The binder covers a surface of β-strands and neighbouring loops on a CHC2 zinc finger domain-containing protein from Comamonadaceae, a patch where aromatic side chains and a methionine lie among polar groups. All structures and outcomes here are computed, and no experiment backs them.

The target sequence, which may be one domain of the protein: MKHISRKPAASSRTPSGYTGFSKRPSAKSSWVEIDPSVVFEDLLPDLAHGNNGFAWACCVFHDDNNPSLCVNVESGWYKCMSSNCGATGSNIVGFVSRLLGYEYAETRDYLEQHYG

The starting design, a helical minibinder of 94 residues: DMRETLRRVLAALESGDISAEEVLEELKKLVSSEDFELIYRLARESETLEEHFDRVDRESDDNSEDFNIAALLVYFVINGQYDDARVFIRLILQ

Computed backbone of the complex, before any changes:
Amino acid sequence: MKHISRKPAASSRTPSGYTGFSKRPSAKSSWVEIDPSVVFEDLLPDLAHGNNGFAWACCVFHDDNNPSLCVNVESGWYKCMSSNCGATGSNIVGFVSRLLGYEYAETRDYLEQHYG
Amino acid sequence: DMRETLRRVLAALESGDISAEEVLEELKKLVSSEDFELIYRLARESETLEEHFDRVDRESDDNSEDFNIAALLVYFVINGQYDDARVFIRLILQ
């Protein structure tokens, strides 16, 4: 029940409007914000945690033995420090989208299904 | 070289009396003077690391490892996040 966003949809347009073509339940009661830390821990073995949510891992976007990938497990932000890669983004959906090659909407469905 | 610079930075960060100025002088060796001035200014102006890198990435097209490491460590030092700097450097040097 938690109002999905409360009302039906987006704010500056018609929140109840909707206009999606999908016949998803009219109340997507279960659209739950996915905790980035759970996803990062699952997808990035051997995370080395620092403070303020920052953590380090070997990058999954290129083949490197150095722990060049910085993530923030609270925000979903990530950046690879390697000149051969440069992968970066601001949220966990974007991280998984890049990893799997899915579009943003498909990635959100994936995340809800596997972590939701 | 980058690794030797990082060893000296780590030693300064592990001292009992950390001088941010001393650490920043070592970090200058990783980049050009122009790049350091940019990184330093943006680090002072940014409220989060995410904002810092968003701005760095827009204002410079340098994506070298030395540049990115300098941008990261300068941000940590300016904000007094010495533990974060030490964790990162230890990981790179291991």

At the start, the binder's helix 4 lies against the target's Phe54, Trp77, Lys79 and Met81. Helix 5 reaches the target's Met81 and Trp56, and helix 6 meets its Ala48, Asn51 and Trp56. Each trial makes one substitution in the running best and is compared with it.

The first trial puts phenylalanine in place of the binder's Asp84, in helix 6, and predicted affinity falls sharply. The aspartate rests against the target's Asn51 and hydrogen-bonds to its backbone, whereas the variant cannot be placed on the target with confidence. A phenyl ring cannot make that bond and may be too bulky for the site, though the uncertain structure leaves the cause open.

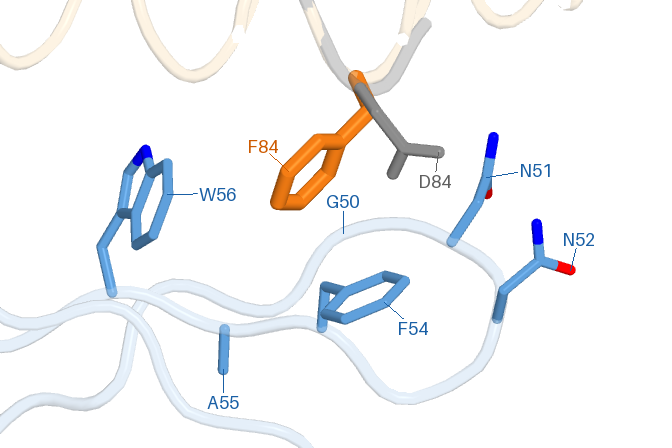
Phenylalanine in place of Asp84 near the target's Asn51, Phe54 and Trp56, with the old side chain gray, the new one orange and target residues blue. Dashes in these pictures mark polar contacts in a single prediction; the discussion ignores those that don't recur across predictions.

With threonine in place of Glu65, in the binder's helix 5, the modelled interaction gets stronger. The glutamate only grazes the target's Met81 and Ser83, while threonine hydrogen-bonds to the backbone of Ser83. A short hydroxyl side chain seems to fit this loop better than a long, flexible acid. This design becomes the running best.

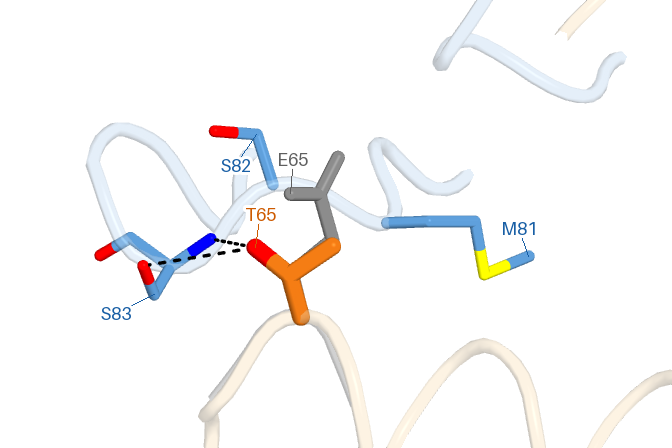
Threonine in place of Glu65 by the target's Met81, Ser82 and Ser83, with the old binder laid onto the new pose.

Phenylalanine in place of Asn68, also in the binder's helix 5, is predicted to weaken binding greatly. Asparagine lies against the target's Met81 and hydrogen-bonds to its backbone. The ring touches the target's Lys79 and Met81 but gives up that bond, and the binder's Leu49 loses contact with the target's Trp77. This trial alone cannot show which change matters, and Asn68 stays.

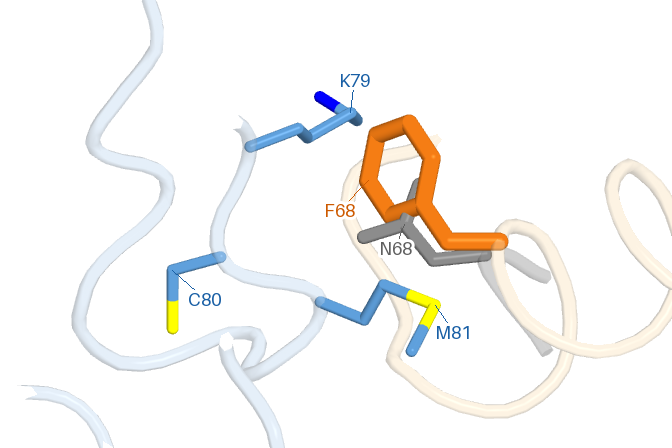
Phenylalanine in place of Asn68 beside the target's Lys79, Cys80 and Met81.

Tryptophan in place of the same Asn68 leaves predicted affinity about level. The indole sits against the target's Ser68 and Met81, again without the backbone bond. The binder's Leu49 and Phe53 both come away from the target's Trp77, and its Thr65 no longer bonds to the target's Ser83. The broad ring may make up for these losses, but the contacts do not explain why it fares so much better than phenylalanine. The running best is unchanged.

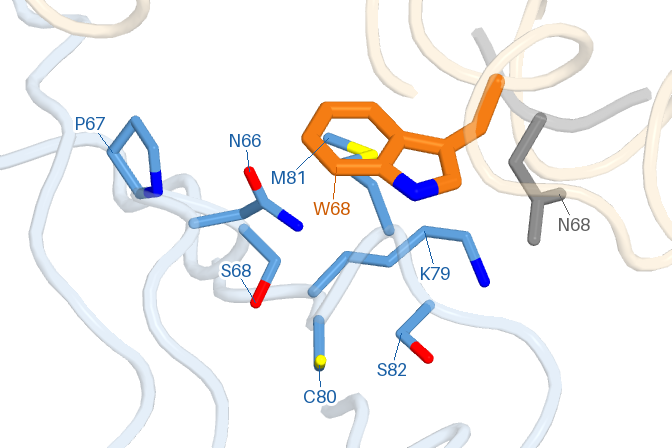
Tryptophan in place of Asn68, with the target's Ser68, Lys79 and Met81.

Next comes aspartate in place of Glu50, in the binder's helix 4, and predicted affinity is lower. In the running best, the glutamate lies along the target's Phe54 and Trp77 and hydrogen-bonds to its Asn72. Aspartate keeps the Trp77 contact but loses Phe54 and bonds to the target's Ser75 instead, while the binder's Leu72 slips off the target's Trp56. The charge is the same, so the shorter reach is the likely cost. Glu50 is retained.

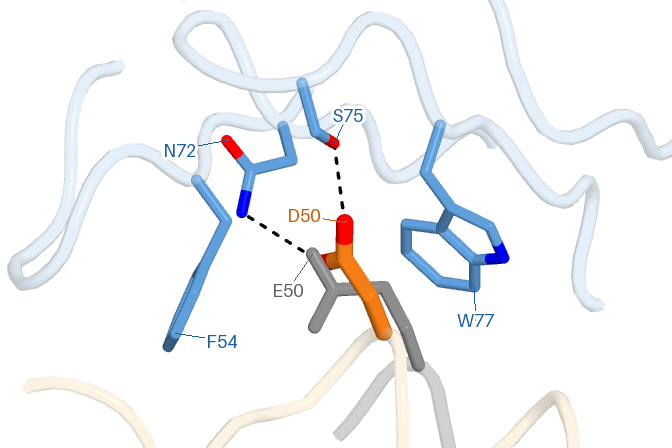
Aspartate in place of Glu50 among the target's Phe54, Asn72, Ser75 and Trp77.

Lysine in place of Arg44, in the binder's helix 3, makes little difference to the modelled interaction. Neither side chain has a lasting contact with the target, so this exchange of positive residues probably goes unfelt at the interface. It is not carried forward.

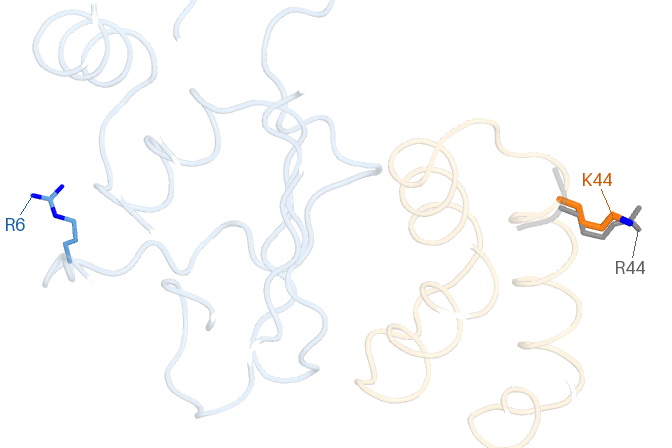
Lysine in place of Arg44, shown with the target's Arg6.

Alanine in place of Val87, in the binder's helix 6, is predicted to impair binding severely. Valine only brushes the target's Trp56, and alanine makes an equally faint contact with the target's Asn51. Such light contacts do not account for so large a drop. Possibly the valine fills space beside the indole or supports neighbouring binder side chains in a way a methyl group cannot. Val87 remains.

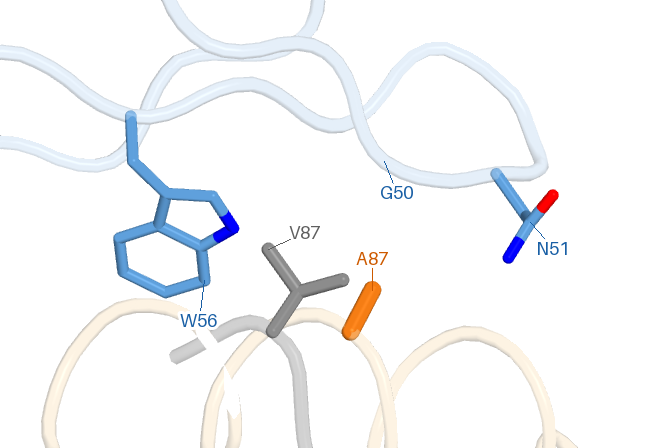
Alanine in place of Val87 near the target's Gly50, Asn51 and Trp56.

With asparagine in place of Phe53, in the binder's helix 4, predicted affinity is far lower. The phenyl ring spans the target's Trp77, Lys79 and Met81, and without it no reliable bound arrangement emerges. An indole, the hydrocarbon stem of a lysine and a methionine form a largely nonpolar surface, which a small amide would be expected to cover poorly. The substitution is dropped.

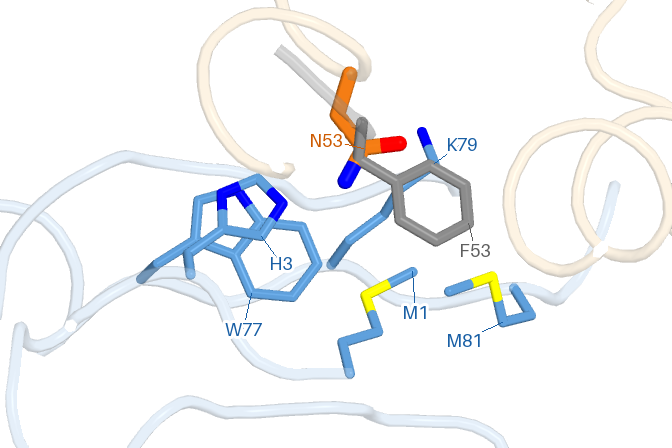
Asparagine in place of Phe53, with the target's Trp77, Lys79 and Met81.

Arginine in place of Ile92, near the end of the binder's helix 6, is predicted to strengthen binding. Isoleucine simply touches the target's Pro67. Arginine lies along the target's Asn66 and hydrogen-bonds to its Ser68 and to the backbone of Pro67. The long side chain, tipped with hydrogen-bond donors, appears well matched to the oxygens on this polar edge. Arg92 joins Thr65 in the running best.

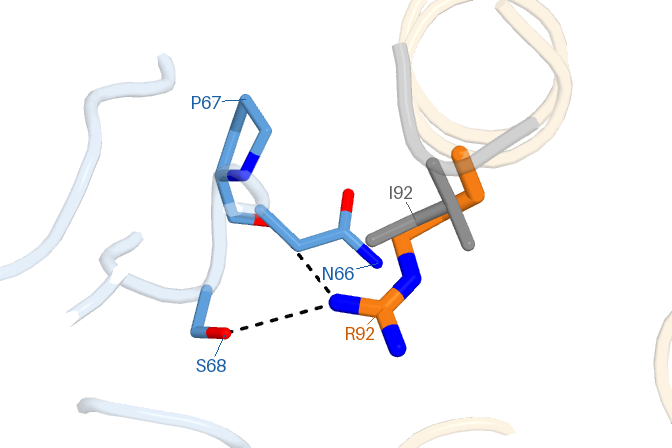
Arginine in place of Ile92 alongside the target's Asn66, Pro67 and Ser68.

The next trial sets asparagine in place of the binder's Asp84, and predicted affinity rises. The amide keeps the aspartate's contact and backbone bond with the target's Asn51 and also settles against its Phe54 and Trp56. Elsewhere, the binder's Val87 closes on Trp56, its Arg92 gains a bond to the target's Asn66 backbone, and its Leu72 moves from Trp56 to the target's Met81. The bond from the binder's Glu50 to the target's Asn72 is lost. A neutral amide is probably easier to bury beside aromatic rings than a carboxylate, and unlike phenylalanine it stays small and able to hydrogen-bond. Asn84 is carried forward.

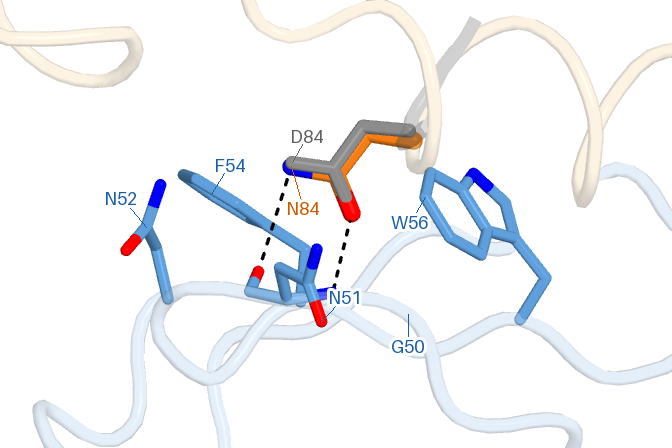
Asparagine in place of Asp84 next to the target's Asn51, Phe54 and Trp56.

When tyrosine stands in place of Leu72, in the binder's helix 5, the modelled interaction gets weaker. Leucine rests on the target's Met81, whereas tyrosine reaches its Cys70 and hydrogen-bonds to the backbone of its Lys79. The binder's Ile69, Phe88 and Arg92 now touch Met81, but its Phe53 no longer does, and the bonds from Thr65 and Arg92 to the target's Ser83 and Asn66 backbones disappear. The larger ring seems to disturb more than its new bond repays, so Leu72 is kept.

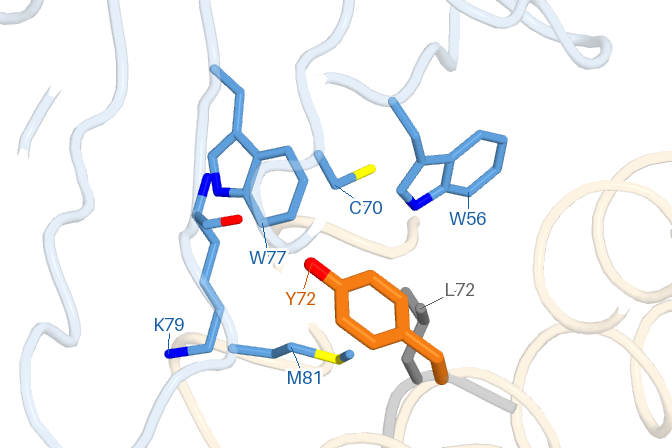
Tyrosine in place of Leu72 amid the target's Trp56, Cys70, Lys79 and Met81.

For serine in place of the binder's Thr65, predicted affinity is essentially unchanged. Both hydrogen-bond to the backbone of the target's Ser83, which suggests that the hydroxyl does the work and threonine's methyl adds little. The running best keeps threonine.

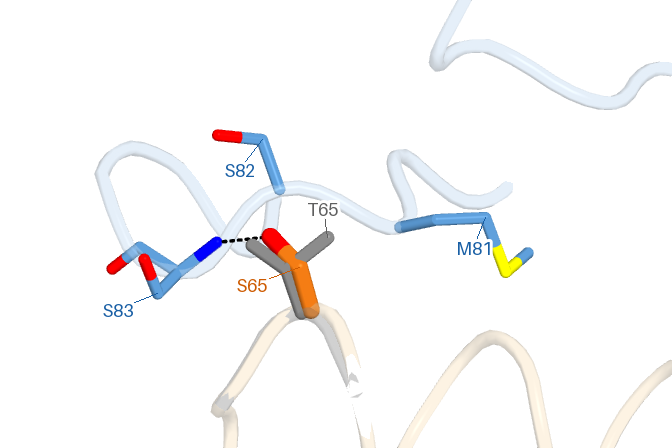
Serine in place of Thr65 by the target's Met81, Ser82 and Ser83.

Leucine in place of the binder's Asn68 is predicted neither to improve nor to impair binding appreciably. It stays against the target's Met81 without the backbone bond, and the binder's Glu50 picks up a contact with the target's Ser90. Since leucine and tryptophan are both tolerated, neither the missing bond nor bulk alone explains the phenylalanine result. Asparagine remains in place.

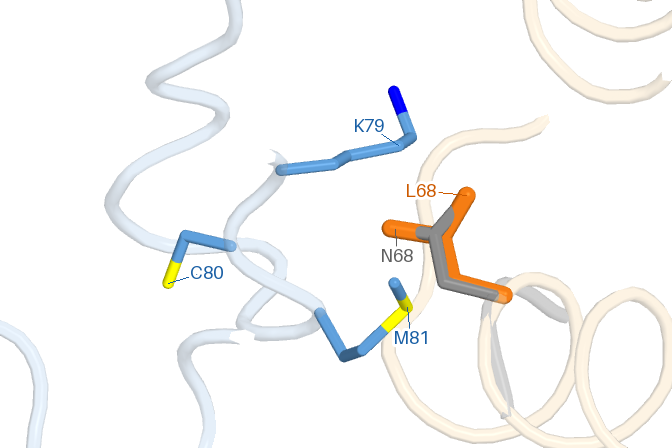
Leucine in place of Asn68 beside the target's Lys79, Cys80 and Met81.

With methionine in place of the binder's Phe53, the modelled interaction holds about steady. Methionine covers the same target residues, Trp77, Lys79 and Met81, and the binder's Glu50 regains its contact with the target's Phe54 and its bond to Asn72. Set beside the asparagine result, this implies that the site needs a sizeable nonpolar side chain, which need not be aromatic. Phe53 stays.

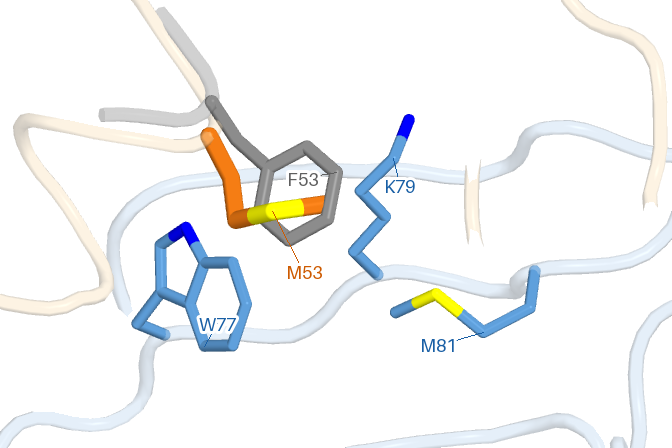
Methionine in place of Phe53 against the target's Trp77, Lys79 and Met81.

Leucine in place of the binder's Val87 gives much the same predicted affinity. Either side chain leans on the target's Trp56. Together with the alanine trial, this suggests that some aliphatic bulk is needed here but that going beyond valine adds little. Leucine is not adopted.

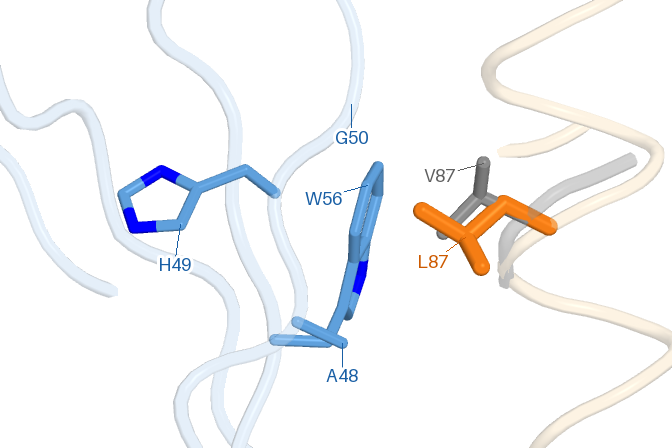
Leucine in place of Val87 near the target's Ala48, His49, Gly50 and Trp56.

Tyrosine in place of Asp57, in the binder's helix 4, barely moves predicted affinity. The aspartate forms a salt bridge with the target's Lys79, while tyrosine finds no consistent partner, and the binder's Glu50 gains a contact with the target's Ser90. The bridge may be worth little, as is common for ion pairs that compete with water. The running best retains Asp57.

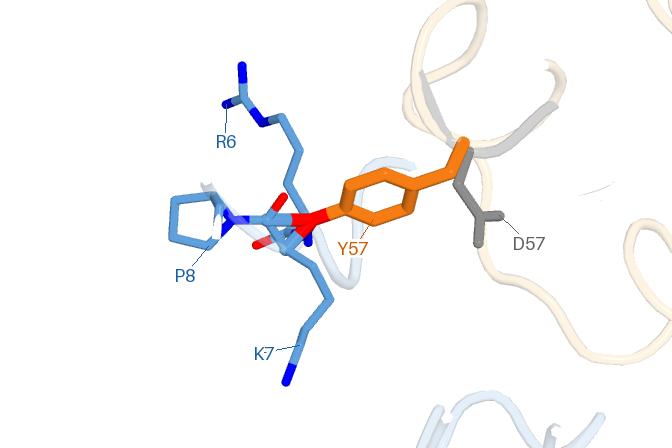
Tyrosine in place of Asp57, shown with the target's Arg6, Lys7 and Pro8 and with the old binder laid onto the new pose.

Threonine in place of the binder's Glu50 is predicted to weaken binding. Both residues touch the target's Trp77, so the contacts offer no explanation. Threonine and aspartate are both shorter than glutamate and less favourable in a helix, and either property could underlie their shared outcome. Glutamate is kept.

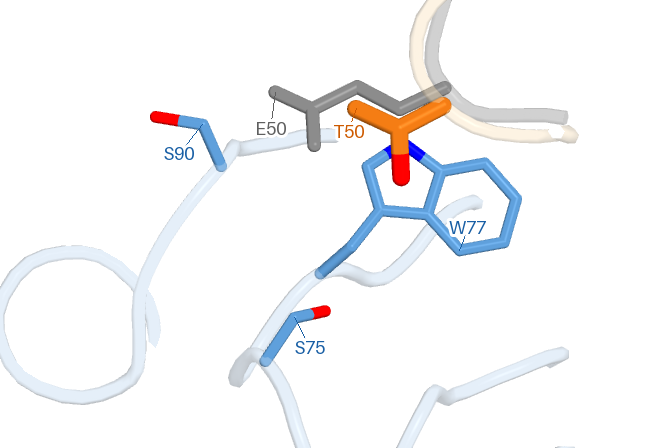
Threonine in place of Glu50, with the target's Ser75, Trp77 and Ser90.

The best design overall has threonine in place of Glu65, asparagine in place of Asp84 and arginine in place of Ile92. Its predicted affinity is far higher than that of the starting design, and its interface is modelled with confidence.

The final sequence: DMRETLRRVLAALESGDISAEEVLEELKKLVSSEDFELIYRLARESETLEEHFDRVDRESDDNSTDFNIAALLVYFVINGQYDNARVFIRLRLQ

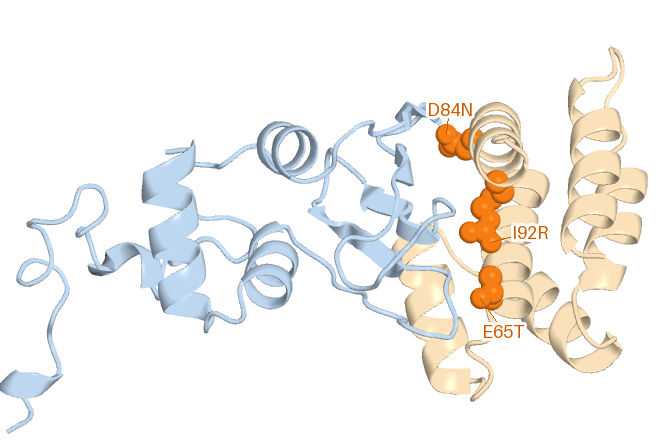
The whole final complex, with the target pale blue, the binder pale orange and the side chains that differ from the start as orange spheres.

For this target, the predictions favor nonpolar cover over the aromatic and methionine side chains. Binder position 53 does best with a large hydrophobic residue, phenylalanine or methionine, across the target's Trp77, Lys79 and Met81. Position 87 wants valine or leucine against the target's Trp56, and position 72 prefers leucine to tyrosine beside its Met81. The binder's Leu49, Phe76, Phe88 and Leu91 complete this cover in the model, though no trial varies them.

Around that core, the predictions favor polar side chains that reach the target's backbone: a small hydroxyl at binder position 65 for Ser83, a neutral amide at 84 for Asn51, and arginine at 92 for Asn66, Pro67 and the neighbouring Ser68. Glutamate is preferred at binder position 50, while the salt bridge from 57 and the hydrogen bond from 68 appear dispensable. The choices to avoid in the binder, as predicted, are phenylalanine at 68 or 84, asparagine at 53, alanine at 87, tyrosine at 72, and aspartate or threonine at 50.